# Editing a helical minibinder against a Heyndrickxia S4 domain protein

This site posed a problem of mixed chemistry. Exposed aliphatic and aromatic side chains lay among acids, bases and open backbone groups, so a binder had to cover the greasy patches without stranding their polar neighbours. The target was an RNA-binding S4 domain-containing protein from Heyndrickxia, possibly a single domain of it.

Target sequence: MNVLDLSWNLVEQSMEKVITRYCKNCGKTVEFKDSLIRRHNSNGKNIYRYAIFKCPKDHTWNQKLSIYKAYTEHAKVREELIAIENDNKYSLQIESLREQGYTQIRIKINQAYGAVRLDKMLAESLKGWSRTEIVKKIKNNEIQVNDKVCKPSQKLIKSDNITVIIT

Starting binder: NEIRRQLREREKRLERKIRLAEDLIRDLKIELRDAERELEQNPGMSGEEREELEQDIEIIKQEIQELEYALKIHKDNLENTRRNLQ

Predicted structure:
């Protein structure tokens, strides 16, 4: 029996950011959602970066996010620096692991920041299996958390051990 | 093997992100200090100018906090990546 042992830190991916504000065009307080559109304005000395939020009727509110000096590259790379690379993003090719003689993958959750679903996390890392296939394997007890039957929607926490049978 | 190759590439990316984030945080802390000094040393500025500067200070503080949070996680991830390489 050959087991691939991994230790992963998990961080919940960016959630839909919502801000409750008065919208003068709607005439009431509504939820503005982050459109994920970013704008940069420069006055020659500073670069100002804004997030564009939209109410349910597509009225906009611009949130000032960042101020950088125009001579730096920081505005250009900021999104890279804030982006968190989850450990589950690197590729685990199931077929390749089988060829190397592995029969199981065991993943220990070292840290968990936020709520990360078991099925989504595995679908992002286990190449060769679809999310539907992963859900089926969870239901067939071929994927377990802490050596117990688990649900595809199970939220992973620190110290969880995930066992994936790949034979 | 491929897993070790991916871990080494990840290690390099995290090391780069950490260095750049530390540099950016350092620069933002200098900008913050300069802005706070301007607020203190120019008490005669207009109410509008003062309010705008105070808003900018809060934005810089918030940016530093966001970057420091990301930096902590990058460092945790680098440590864990190195653990997986052993």
């Amino acid at each position: 029996m050959n087991v691939l042992d991994l230790s992963w830190n998990l961080v919940e991916q960016s959630m839909e950011k919502v801000i409750t504000r008065y919208c003068k065009n709607c005439g009431k307080t509504v939820e503005f959602k982050d459109s994920l559109i970013r704008r940069h304005n420069s006055n020659g000395k500073n670069i100002y970066r804004y997030a564009i939020f939209k109410c349910p009727k597509d009225h906009t509110w611009n949130q000032k996010l960042s101020i950088y000096k125009a001579y730096t590259e920081h505005a250009k790379v900021r999104e890279e620096l804030i982006a968190i690379e989850n450990d589950n993003k690197y590729s685990l090719q199931i077929e390749s692991l089988r060829e190397q003689g592995y029969t199981q993958i065991r993943i220990k959750i070292n840290q968990a920041y936020g709520a990360v679903r078991l099925d989504k996390m595995l679908a992002e890392s286990l190449k060769g299996w679809s999310r539907t296939e992963i859900v089926k394997k969870i239901k067939n007890n071929e994927i377990q958390v802490n050596d117990k039957v688990c649900k595809p929607s199970q939220k992973l926490i620190k110290s969880d051990n995930i066992t994936v049978i790949i034979t | 093997n491929e897993i070790r190759r991916q871990l080494r590439e990840r290690e390099k990316r995290l090391e780069r992100k950490i260095r750049l984030a530390e540099d950016l945080i350092r620069d933002l802390k200098i900008e913050l200090r300069d802005a706070e000094r301007e607020l203190e040393q120019n008490p005669g500025m207009s109410g509008e100018e003062r309010e705008e500067l105070e808003q900018d200070i809060e934005i810089i503080k918030q940016e530093i906090q966001e970057l420091e949070y990301a930096l902590k996680i990058h460092k945790d991830n680098l440590e864990n990546t190195r653990r997986n390489l052993q």

The 86-residue binder laid two helices across strands, loops and short helical stretches of the target. All structures and binding effects described here were computed, and however reasonable they look, none was measured. Each design was made from, and compared with, the best design so far, initially the starting binder. Edits always refer to binder positions.

## D23N

D23N was predicted to be neutral. Binder D23, on the first helix, only grazed target H74, and the asparagine did the same. Removing the charge apparently mattered little at such a marginal contact, and the edit was not kept.

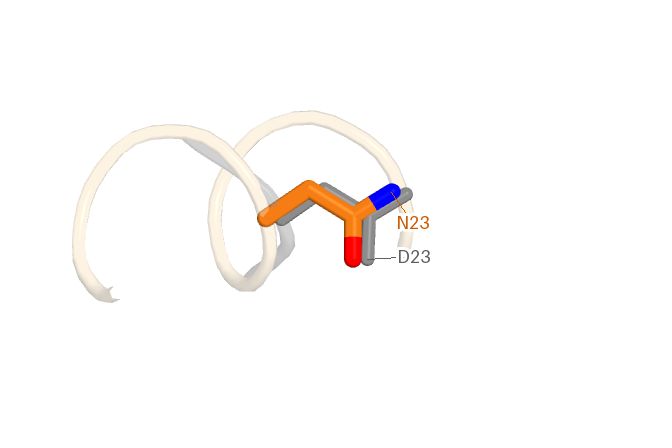
D23N, with the old side chain gray and the new one orange; target residues, blue in the close-ups, are too distant to be drawn here. Here and below, any dashes link polar atoms that lie close in one sampled model; a bond that most other predictions lack is treated as absent in the text.

## I73L

Predicted binding was essentially unchanged by I73L. On the second helix, the isoleucine lay against target V11, I84 and Y113, while the leucine retained I84 and Y113 but lost V11. Either aliphatic shape seemed adequate for this hydrophobic patch, and the isoleucine stayed.

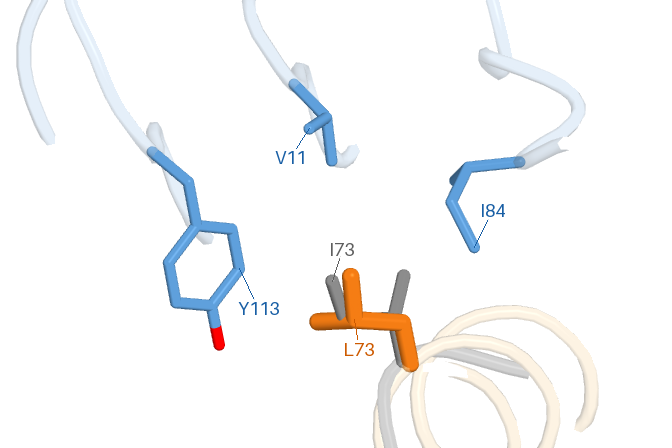
I73L with target V11, I84 and Y113.

## Q6G, R10K and E66Q

Together, Q6G, R10K and E66Q were predicted to leave binding about the same. Glycine gave up a hydrogen bond to the backbone of target S91. Binder R10 had engaged target E85, D87 and Y90, whereas lysine kept only the D87 salt bridge, and Q66 could not maintain the salt bridge to target R78. New contacts elsewhere, including a salt bridge from binder K17 to target E85, may have compensated. None of the edits was retained.

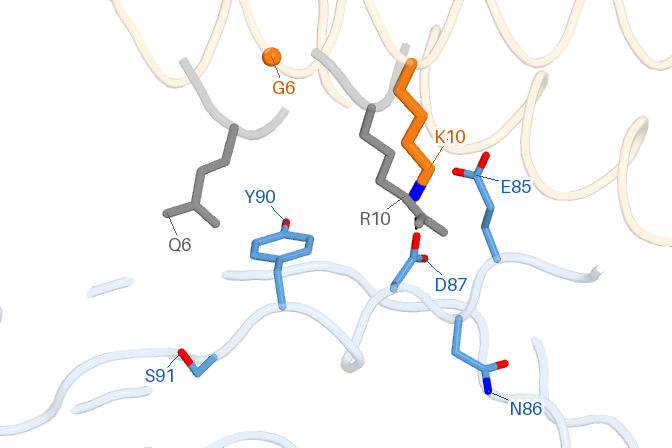
R10K and Q6G with target E85, N86, D87, Y90 and S91.

## Q6I

Q6I made no appreciable difference to predicted binding. It exchanged the hydrogen bond to the target S91 backbone for nonpolar contact with the ring of target Y90, and binder K17 again paired with target E85. The trade appeared even, so the glutamine remained.

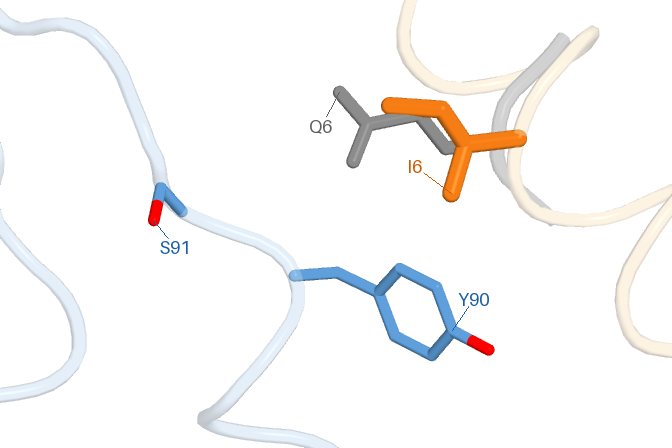
Q6I with target Y90 and S91.

## I3V

Shortening the side chain with I3V was predicted to be neutral. Near the start of the first helix, binder I3 rested on target L4 and L92, but valine only brushed target L6 and L92. The looser fit among these leucines carried no evident cost, and the edit was set aside.

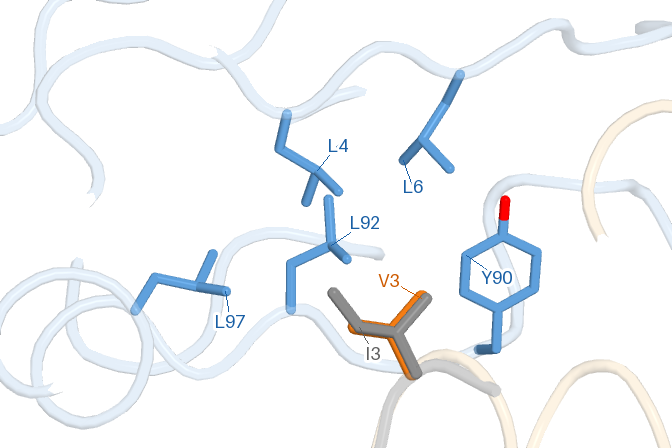
I3V with target L4, L6, Y90, L92 and L97.

## T81R

With T81R, the binder was predicted to bind about as tightly as before. The threonine sat at the fringe of target D87. Arginine might have paired with that acid, but it merely skimmed target Y90, while binder I3 lost target L4 and binder E31 lost its salt bridge to target K69. The edit was dropped.

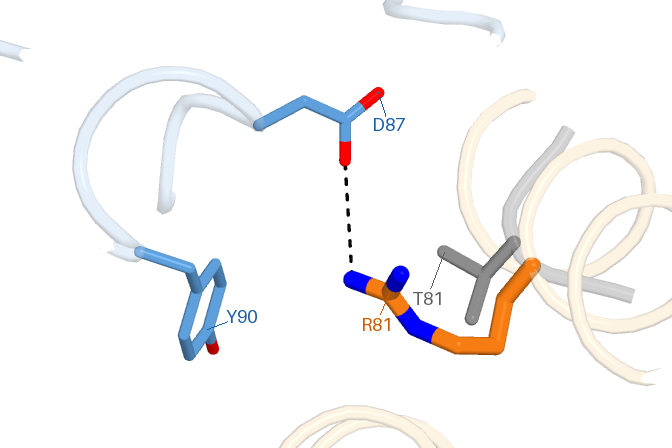
T81R with target D87 and Y90.

## Q6V

Q6V was also predicted to be neutral and was not kept. Like isoleucine, valine leaned on target Y90 in place of the hydrogen bond to the S91 backbone. This position seemed to accept polar and nonpolar side chains alike.

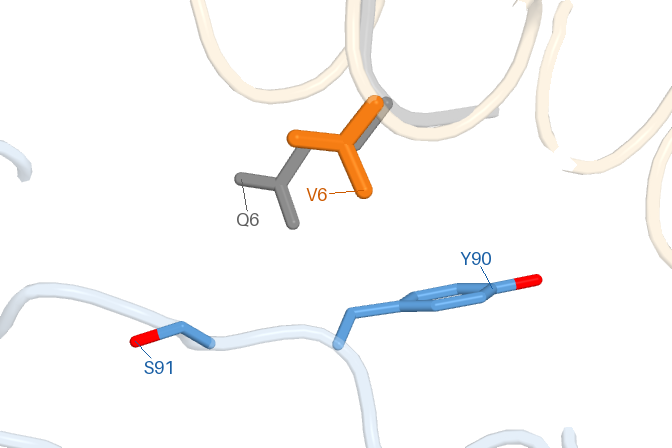
Q6V with target Y90 and S91.

## Q6R, D76N and N80D

The combination of Q6R, D76N and N80D was predicted to diminish binding. R6 found no stable partner, and N76 kept the hydrogen bond to target Y113 but lost a backbone-mediated one to target N9. Binder N80 had hydrogen-bonded to target S7 and D87 while nestling against S7, N9 and N110; aspartate was left with a hydrogen bond to N9.

An asparagine amide can donate hydrogen bonds, which a carboxylate cannot, and the new charge may have been unwelcome near target D87. That made N80D a plausible culprit, although it was never tested alone. All three edits were discarded.

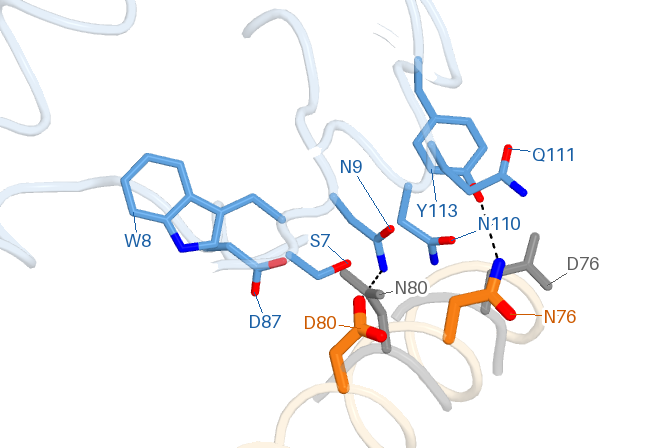
N80D and D76N with target S7, W8, N9, D87, N110, Q111 and Y113.

## L28A

L28A was predicted neither to boost nor to diminish binding. The leucine had only glancing contact with target I67 and Y68, and alanine had none that persisted. Binder E31 and I73 also lost their links to target K69 and V11, respectively. Position 28 seemed to contribute little in this setting, and the leucine was left in place.

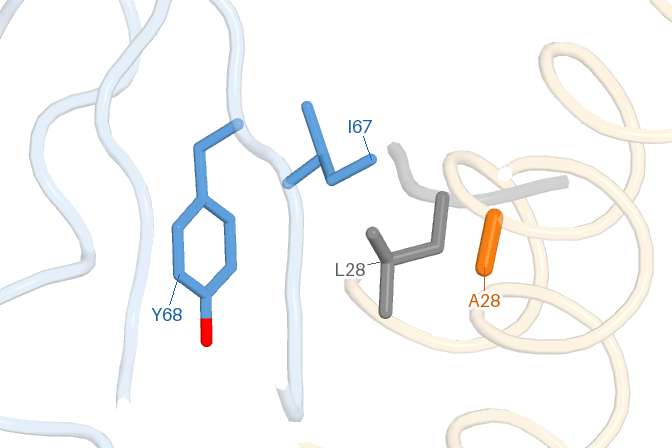
L28A with target I67 and Y68.

## L67Y

The effect of L67Y was predicted to be neutral. Leucine contacted target I82, while the larger tyrosine spread over target R78, L81 and I82 and hydrogen-bonded to the R78 backbone. However, the salt bridges from binder E66 to target R78 and from binder E31 to target K69 disappeared, perhaps cancelling the gain. The edit was not adopted.

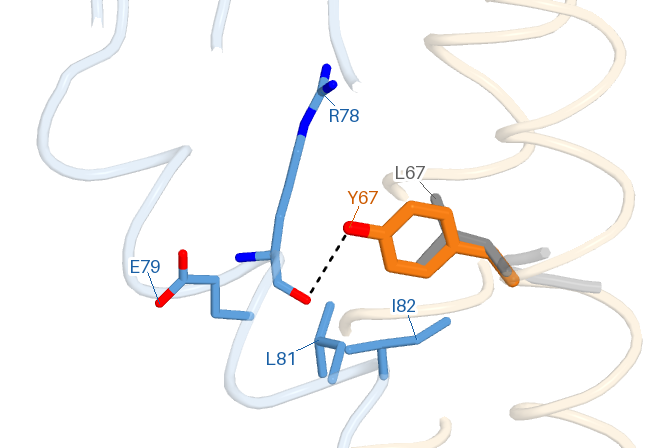
L67Y with target R78, E79, L81 and I82.

## A21R, L24F and E66D

A design carrying A21R, L24F and E66D was predicted to bind more weakly. Alanine had hardly reached target L81, whereas arginine lay against it and hydrogen-bonded to the E80 and L81 backbone. F24 kept target H74 and exchanged Y68 for R78 and L81. The shorter D66 lost the salt bridge to target R78, and binder R10 let go of target E85.

Two bulkier side chains near target L81 may have shifted the first helix unfavourably, but no single edit could be blamed. None was carried forward.

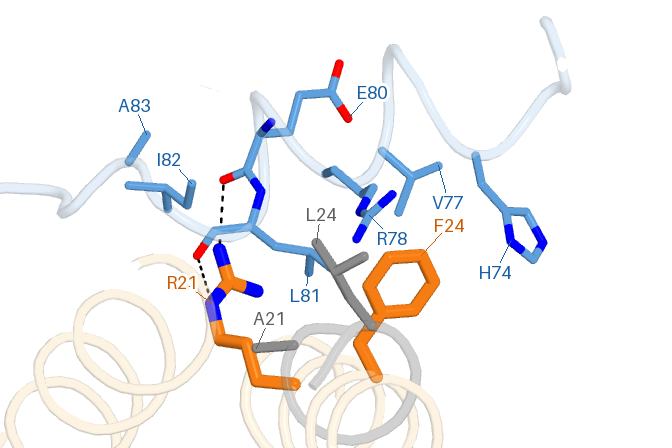
L24F and A21R with target H74, V77, R78, E80, L81, I82 and A83.

## L24N, E31D and E66Y

L24N, E31D and E66Y were jointly predicted to be neutral. N24 replaced contact with target Y68 and H74 by a hydrogen bond to R78. D31 still touched target K69 but formed no salt bridge, and Y66 traded the salt bridge with target R78 for contact with I82. Losing both ion pairs was tolerated, possibly helped by new contacts from binder L28 to target R78 and binder D56 to target Y48. The set was not kept.

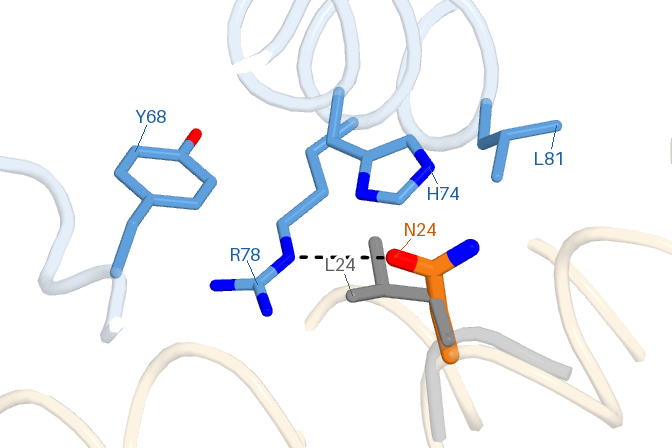
L24N with target Y68, H74, R78 and L81.

## D23E

D23E was predicted to boost binding. The contacts did not explain why: aspartate had grazed target H74, glutamate had no lasting partner, and binder E31 and I73 lost their salt bridge to target K69 and contact with V11, respectively. Glutamate generally favours helices more than aspartate or asparagine does, so a steadier first helix was one possible reason. This became the best design so far, and subsequent designs carried E23.

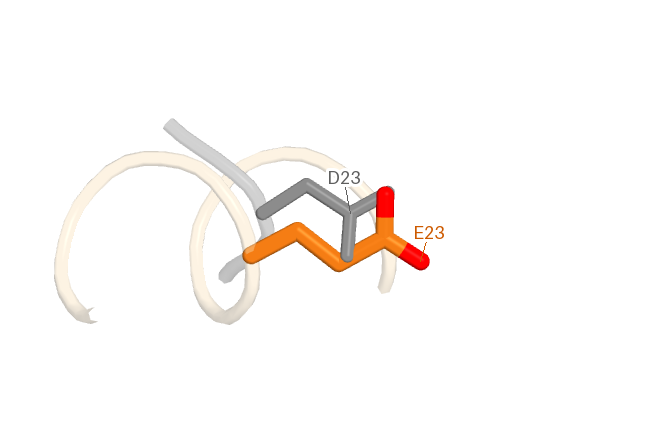
D23E, with no target residue near enough to be drawn.

## Q6E, I59E and E63M

Combining Q6E, I59E and E63M left predicted binding roughly level. E6 had only faint contact with target Y90 and S91, both of which glutamine had engaged. E59 abandoned the isoleucine's seat on the target strand at K64, S66 and I67. M63 lay along target R78 but gave up the salt bridge to it and the hydrogen bond to S66. New nonpolar contacts, from binder L67 to target L81 and binder I73 to target V11, may have offset these losses. The edits were dropped.

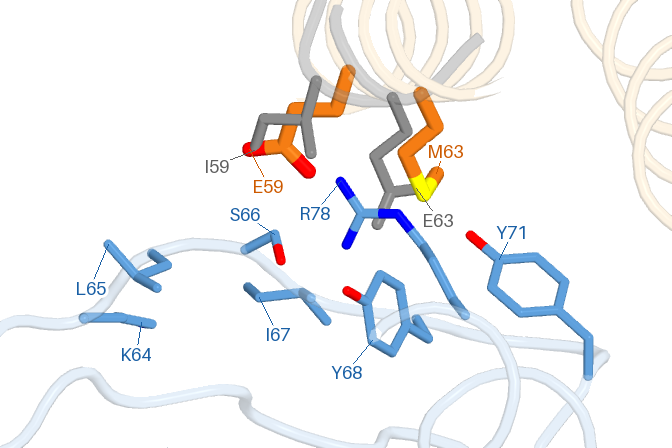
E63M and I59E with target K64, L65, S66, I67, Y68, Y71 and R78.

## R83A

R83A was predicted to be neutral. Near the end of the second helix, the arginine only skirted target S7 and N110, and alanine made no sustained contact. Binder N84 no longer rested on target S7, while binder I73 regained target V11. The arginine appeared dispensable, but removing it offered no advantage, so it stayed.

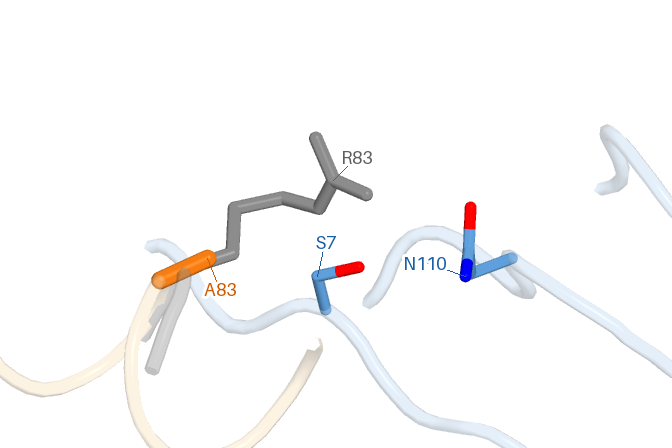
R83A with target S7 and N110.

## I3L, L24M and Q55D

No clear change in binding was predicted for I3L, L24M and Q55D together. L3 kept target L4 and L92 and added Y90. Binder L24 now rested on target R78, and methionine extended that contact to L81. D55 lost the glutamine's hydrogen bond to target K64 without forming a salt bridge. Gains and losses may have balanced, and the set was not retained.

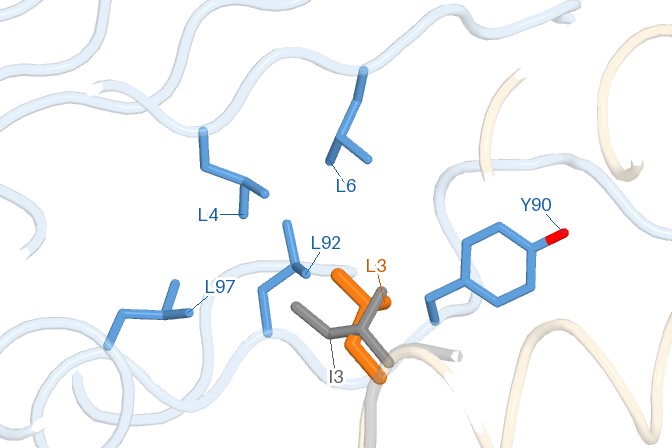
I3L with target L4, L6, Y90, L92 and L97.

## I3L, L7F and E31I

The design with I3L, L7F and E31I was predicted to bind more tightly. L3 contacted target L4 and L92, as isoleucine had. F7 preserved the leucine's contact with target Y90 and also reached L6. Binder E31 had by now been barely in reach of target K69, whereas isoleucine settled against both Y68 and K69, whose ring and aliphatic stem offer nonpolar surface. Elsewhere, binder L20 and L24 picked up target H74 and Y68, respectively, and binder R10 hydrogen-bonded to target Y90.

Better hydrophobic coverage toward both ends of the first helix was a reasonable explanation. I3L had already appeared in a neutral combination, which hinted at the other two edits, but none was isolated. All three were carried forward.

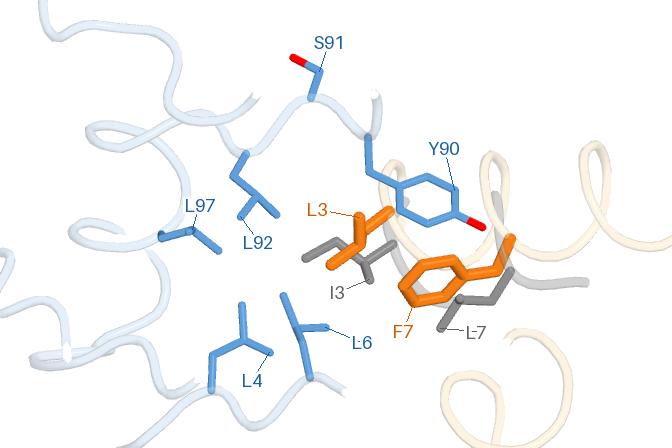
I3L and L7F with target L4, L6, Y90, S91, L92 and L97.

## A21V

On its own, A21V was predicted to be beneficial. Alanine had scarcely met target L81, and valine's extra methyl groups brought it into firm contact. Binder D27 gained a hydrogen bond to target T72, and binder E63 gained a salt bridge to target R49 and contact with Y68. Hydrogen bonds from binder E23 to target H74 and from binder N77 to the target E85 backbone were lost.

Arginine at position 21 had also reached target L81, but in a combination predicted to be deleterious. A compact nonpolar group probably filled this gap with little disturbance. The edit was kept.

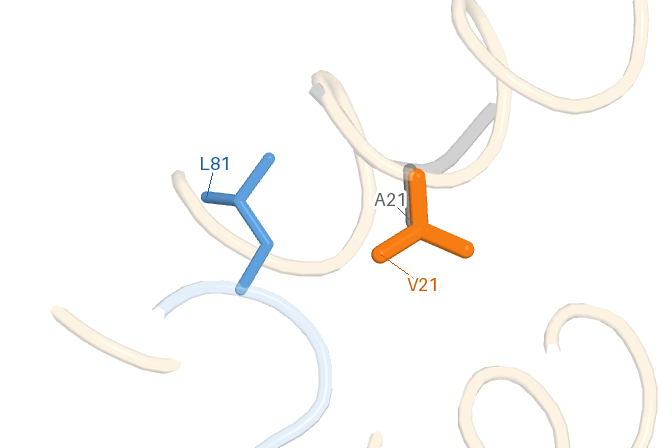
A21V with target L81.

## The final design and what the predictions favour

The best design overall carried I3L, L7F, A21V, D23E and E31I, all on the first helix. It was predicted to bind far more tightly than the starting binder, with a confidently modelled interface.

Final binder: NELRRQFREREKRLERKIRLVEELIRDLKIILRDAERELEQNPGMSGEEREELEQDIEIIKQEIQELEYALKIHKDNLENTRRNLQ

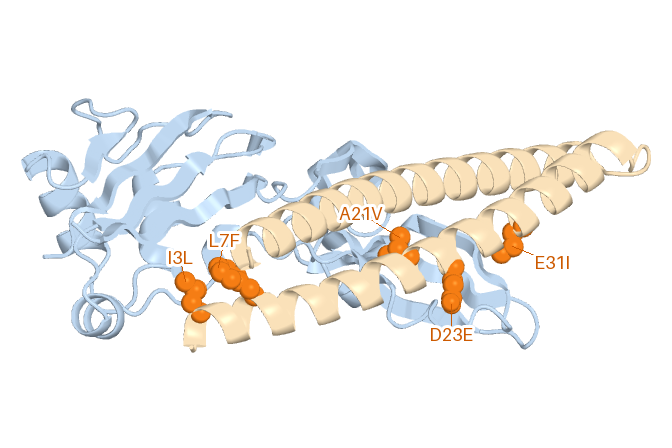
The final complex, with the target pale blue, the binder pale orange and the side chains that differ from the start as orange spheres.

The predictions favoured hydrophobic coverage along the first helix. Binder L3 and F7 covered target L4, L6, Y90 and L92, a compact V21 joined L20 against target L81, and L24 and I31 met target Y68. Valine at 21 and glutamate at 23 were the only gains shown by single edits, and the latter lacked a direct partner. On the second helix, aliphatic residues at 59 and 73 lay against target K64 to I67 and target I84 and Y113, respectively.

Polar contacts framed these patches. Binder R10, R13 and R16 paired with target D87, E85 and E80, respectively, while binder D56, E63 and E66 faced the basic target residues K64, R49 and R78. Several such pairs could be lost in neutral designs. Binder D76, N77, N80 and N84 hydrogen-bonded to target S7, N9 and Y113, and an amide at 80 looked worth preserving.

Edits at binder positions 6, 28, 81 and 83 offered no predicted gain. The changes to avoid, with the caveat that each appeared only in combination, were an acid at 80 beside target D87 and large side chains at 21 and 24 together beside target L81.